Researcher: The target is an ABM domain-containing protein from Verrucomicrobiae: MFAVVVTIKAVSGKADDMIKALENNARHSRQEESCLKWEWSRHVDDPDKFAIYELYTDREAFLAHKASEHFAHWVEESTPCIEEKVAGQYDVTDPDVR

The starting nanobody, numbered sequentially along its chain, is: QVQLQESGGGLVQAGGSLRLSCAASGYISSDTIFGWYRQAPGKEREFVAAILSPDIINYADSVKGRFTISRDNAKNTVYLQMNSLKPEDTAVYYCAARDVDDDWDRYWGQGTQVTVSS

Modeller: Every structure and effect here comes from computation rather than measurement.

Researcher: Where does D105T stand relative to the starting design?

Modeller: Level with it in predicted binding. Neither aspartate nor threonine at this CDR3 position keeps a lasting hold on the target. The start remains our baseline.

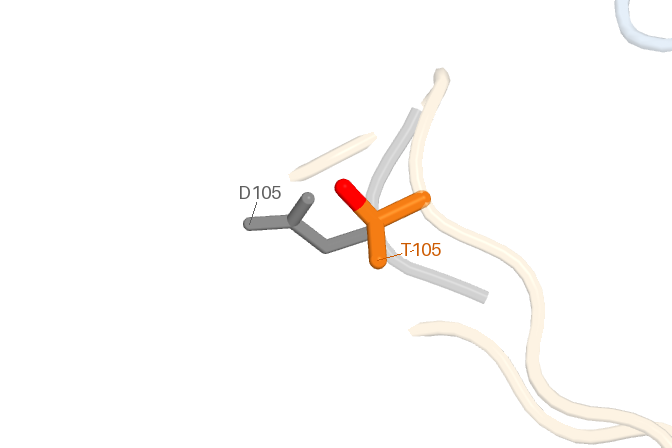
D105T, with no target residue near enough to draw; close-ups show old side chains in gray, new ones in orange and target residues in blue. Each close-up shows one of several predicted models, with close polar atoms joined by dashes; a bond that most other predictions lack is treated as absent in the text.

Researcher: If I introduce D55S, does binding go down?

Modeller: No, it is predicted to hold steady. This CDR2 position makes no consistent target contact before or after, and Asp55 stays.

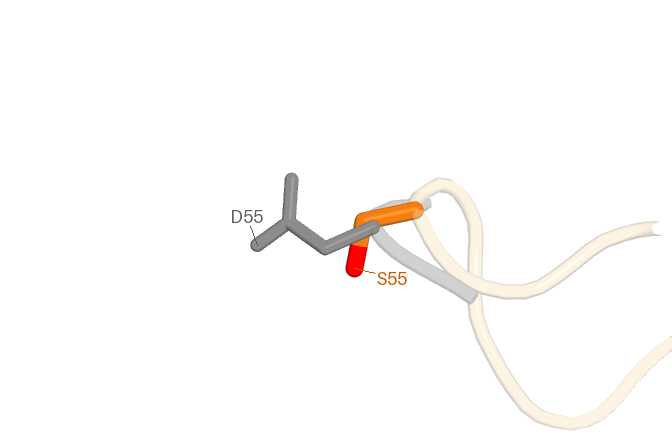
D55S, with no target residue in range.

Researcher: How does D103K alter the interaction?

Modeller: The predicted interaction is greatly diminished, with no reliable binding arrangement. Asp103 in CDR3 forms salt bridges with the target's Lys66 and Lys85 and rests against its Phe71. A lysine there would probably turn attraction into repulsion.

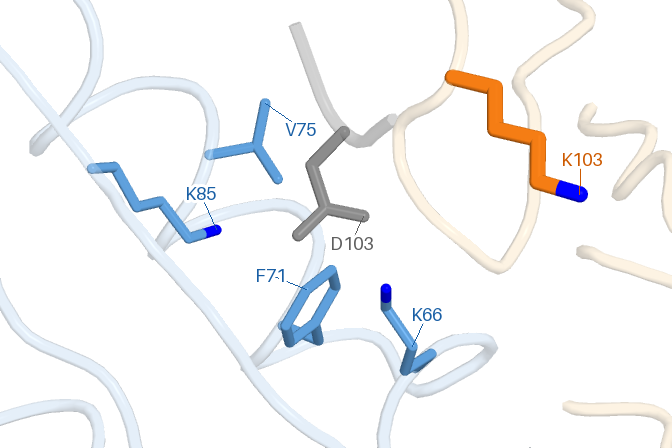
D103K overlaid on the earlier pose, with target Lys66, Phe71, Val75 and Lys85.

Researcher: Is binding diminished with S29T?

Modeller: No, it is modelled as about the same. Neither side chain at this CDR1 position engages the target steadily, so the baseline stands.

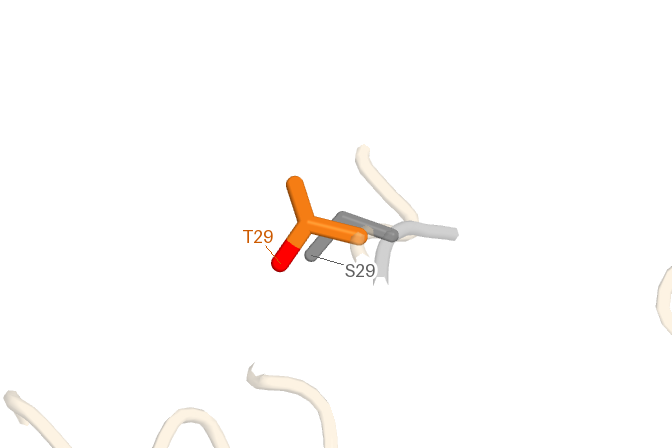
S29T, with no target residue nearby.

Researcher: Where does N58D with D105T stand?

Modeller: Far ahead in predicted binding, and it becomes the baseline. Asn58 in CDR2 hydrogen-bonds to the backbone of target Ala67. Asp58 bonds to the backbone of target Glu69 instead, still touching the neighbouring Ser68. Since D105T alone is neutral and Thr105 remains unengaged, N58D likely drives the gain. A carboxylate is a good acceptor for a backbone NH, which may explain it.

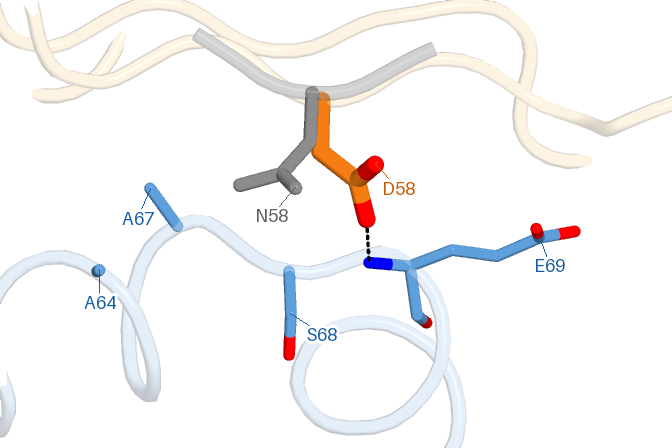
N58D beside target Ala64, Ala67, Ser68 and Glu69.

Researcher: If I add D31L and R106Q, does binding drop?

Modeller: No, it is predicted to rise, and both mutations carry forward. In CDR1, Leu31 just grazes target Arg59, where aspartate had no stable contact. In CDR3, Gln106 gives up the arginine's salt bridge to target Glu76 and its contact with target Val75. These contacts don't explain the gain, and neither mutation can be credited alone.

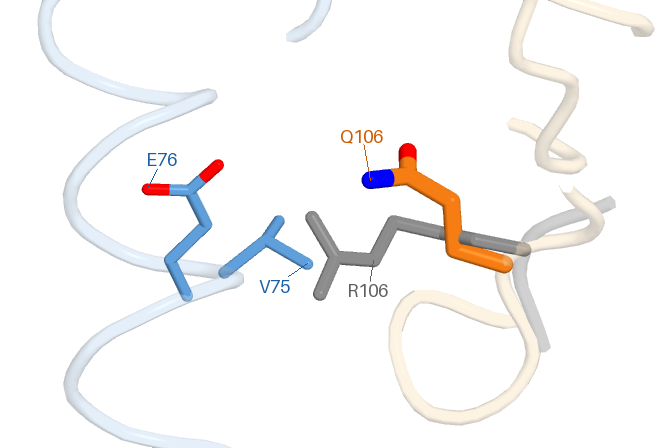
R106Q with target Val75 and Glu76.

Researcher: What do I56V and D103A do to the interaction?

Modeller: They diminish it in the prediction, so neither is kept. The shorter Val56 in CDR2 retains target Ala64 but no longer reaches Leu63. Ala103 still meets target Phe71 but forfeits both salt bridges, and the binder's Ile33 loses target Ala67. Either mutation could be responsible.

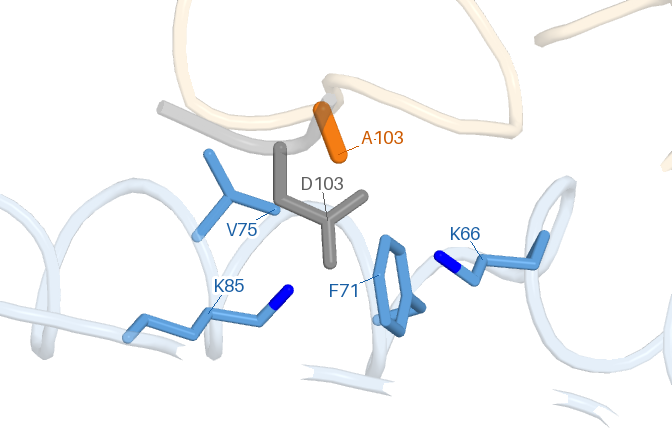
D103A with target Lys66, Phe71, Val75 and Lys85.

Researcher: Is binding diminished by D58N with D103P?

Modeller: Yes, the predicted loss is large. Asn58 returns to the backbone of target Ala67, while Pro103 keeps only target Phe71, and the binder's Ile33 again loses Ala67. The binder's Trp104 picks up target Trp74 and a hydrogen bond to Ser78, apparently too little to offset losing both aspartates.

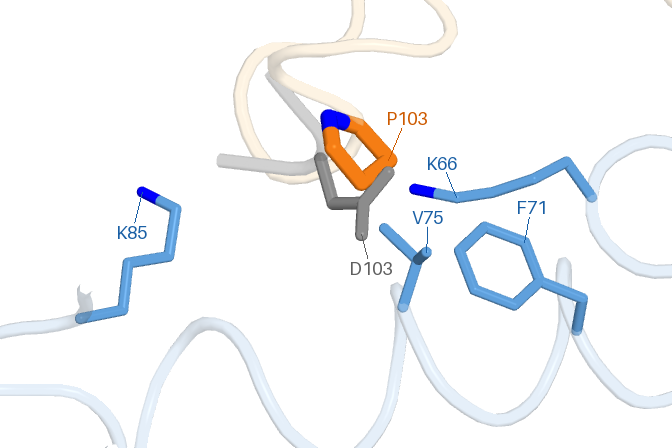
D103P with target Lys66, Phe71, Val75 and Lys85.

Researcher: How does A50P with R98K compare with the baseline?

Modeller: It falls far behind in predicted binding, with no dependable pose. Ala50 in CDR2 only brushes target Ala67, while Arg98 in CDR3 hydrogen-bonds to the backbone of target Lys66 and lies against Phe71 and Val75. Lysine keeps the charge but lacks arginine's flat, multi-donor tip, and proline may distort the binder's backbone. The two effects can't be separated.

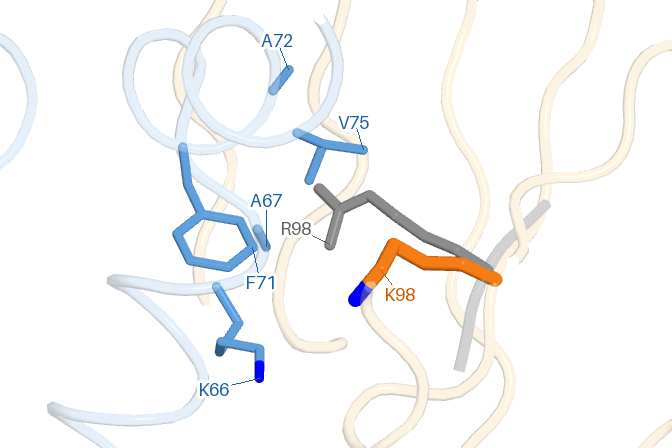
R98K overlaid on the earlier pose, with target Lys66, Ala67, Phe71, Ala72 and Val75.

Researcher: With D58W and D103Y, does binding go down?

Modeller: No, it is expected to hold steady, though the pose shifts. Trp58 leaves target Ser68 and Glu69 for Leu63, Ala64 and Ala67. Tyr103 loses the salt bridges but nestles among target Val4, Val6, Phe62, Phe71 and Ala87, hydrogen-bonding to Glu54 and Trp74. The binder's Ile33 moves to target Leu63, and its framework contacts rearrange. Aromatic burial may compensate for the lost polar bonds, but the baseline stays.

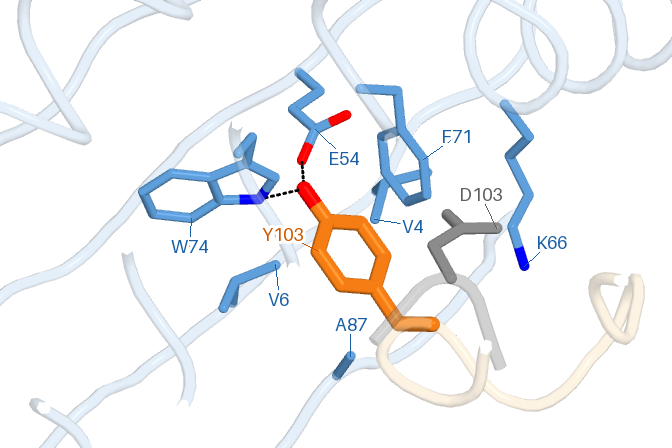
D103Y with the old binder overlaid on the new pose, showing target Val4, Val6, Glu54, Lys66, Phe71, Trp74 and Ala87.

Researcher: How do A50M and D58N alter the interaction?

Modeller: It is sharply weakened in the prediction. Met50 makes fuller contact with target Ala67, while Asn58 trades the backbone bond to target Glu69 for one to Ala67. This fits a preference for aspartate over asparagine, though methionine may share the blame.

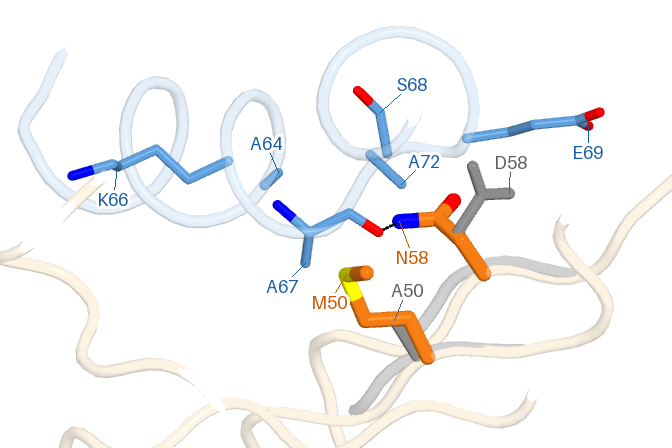
D58N and A50M with target Ala64, Lys66, Ala67, Ser68, Glu69 and Ala72.

Researcher: Is binding diminished by I33W with R98W?

Modeller: Yes, severely by prediction, and no trustworthy pose emerges. Ile33 in CDR1 sits against target Lys66 and Ala67, and Arg98 bonds to that same lysine's backbone. Two bulky rings may crowd this stretch of helix, on top of removing the arginine.

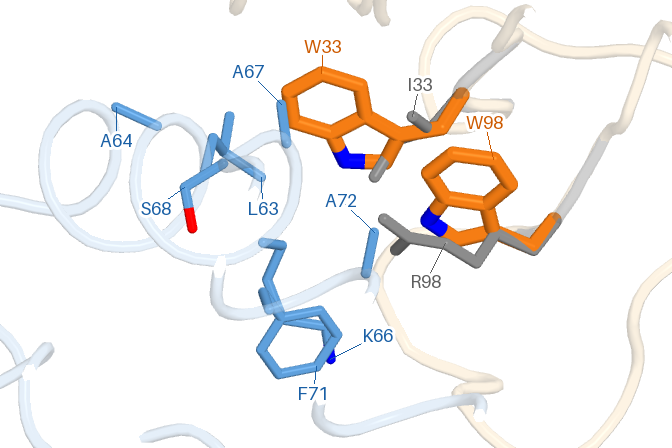
R98W and I33W overlaid on the earlier pose, with target Leu63, Lys66, Ala67, Phe71 and Ala72.

Researcher: Where does L52G with D103S stand?

Modeller: Far behind in modelled binding, again without a credible pose. Glycine removes the CDR2 side chain that covers target Leu63. Serine offers neither the charge for the target's two lysines nor tyrosine's bulk. Both losses plausibly matter.

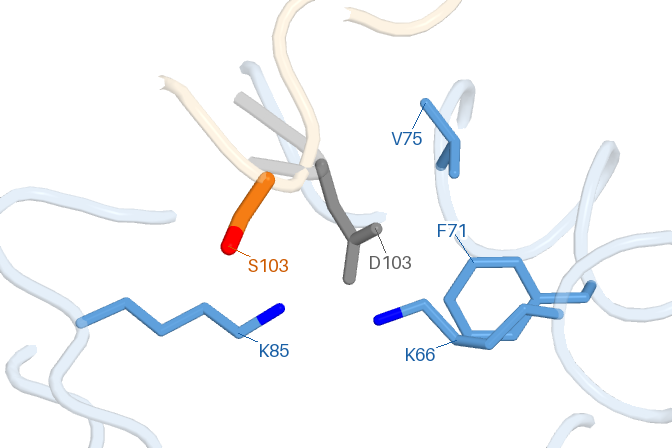
D103S overlaid on the earlier pose, with target Lys66, Phe71, Val75 and Lys85.

Researcher: If I introduce L52M and D101E, does binding drop?

Modeller: Yes, it is predicted to drop. Met52 touches target Leu63 as leucine does. In CDR3, the longer Glu101 exchanges a hydrogen bond to target Gln89 for a salt bridge to Arg59. That may be a poor trade, or the flexible methionine may fit less well.

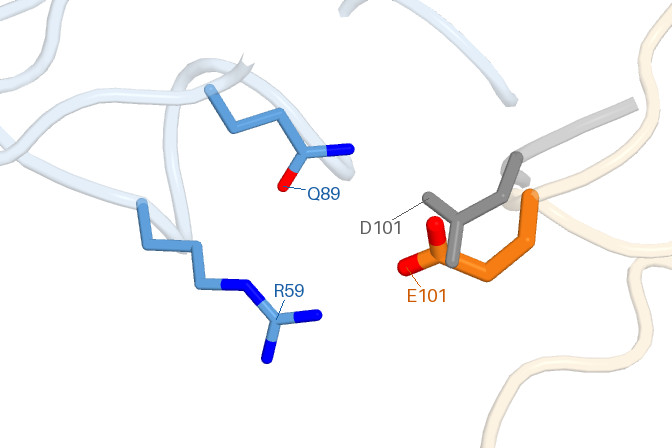
D101E with target Arg59 and Gln89.

Researcher: What does I56F do to the interaction?

Modeller: It leaves predicted binding essentially unaltered. The ring keeps target Leu63 and Ala64 and adds Glu60. However, the binder's Ile33 loses target Ala67, and its Asp58 comes near the like charge of target Glu69. These changes may cancel, and Ile56 stays.

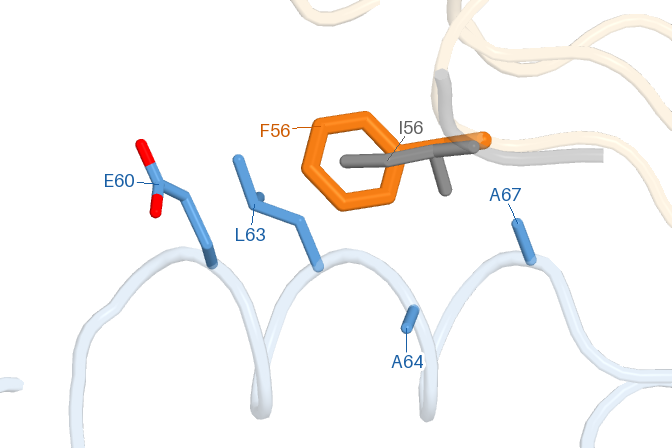
I56F with target Glu60, Leu63, Ala64 and Ala67.

Researcher: Is binding diminished with W104L?

Modeller: No, it is predicted to improve, and the mutation is kept. Leu104 in CDR3 retains the tryptophan's contacts with target Ile82 and Lys85 but drops Glu84. A smaller hydrophobic side chain may sit more comfortably here, though the contacts alone don't show why.

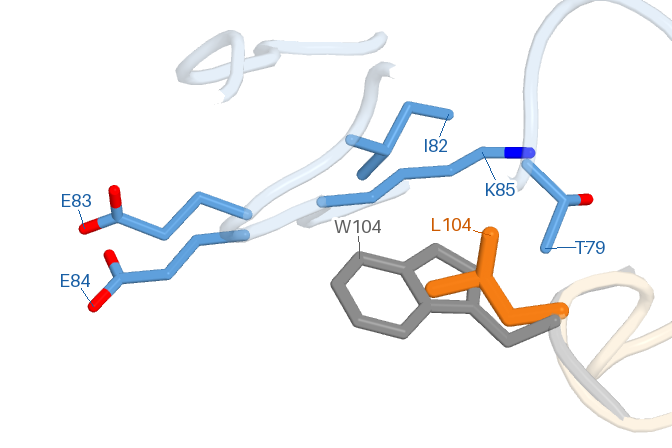
W104L with target Thr79, Ile82, Glu83, Glu84 and Lys85.

Researcher: Which design is best overall?

Modeller: The one carrying D31L, N58D, W104L, D105T and R106Q. Its interface is confidently modelled, and its predicted binding is far better than the start's: QVQLQESGGGLVQAGGSLRLSCAASGYISSLTIFGWYRQAPGKEREFVAAILSPDIIDYADSVKGRFTISRDNAKNTVYLQMNSLKPEDTAVYYCAARDVDDDLTQYWGQGTQVTVSS

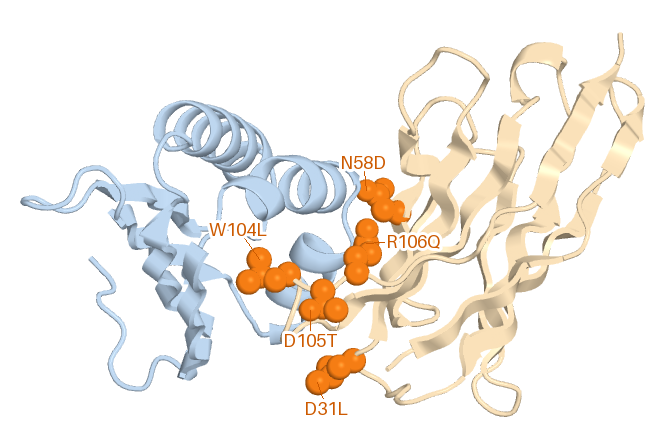
The final complex, with the target in pale blue, the binder in pale orange and the mutated side chains as orange spheres.

Researcher: What does this target want from a binder?

Modeller: The predictions favor hydrophobic cover along its helices, secured by well-placed polar bonds. The binder's Leu52, Ile56 and Val100 surround target Leu63, Ile33 meets Lys66 and Ala67, and framework Tyr37 and Phe47 cover Ala72. At binder position 104, leucine is preferred to tryptophan against target Ile82 and Lys85.

Among polar residues, they favor the binder's Asp58 at the backbone of target Glu69, and Asp103 between target Lys66 and Lys85. Arg98 at the backbone of target Lys66 and Asp101 at target Gln89 look worth keeping, though each is changed only alongside another mutation. Aromatics at both 58 and 103 offer a comparable alternative in a shifted pose.

They argue against lysine at binder position 103 and asparagine at 58. Paired mutations also caution against small residues or proline at 103, stripping the side chain from 52, and tryptophans at both 33 and 98.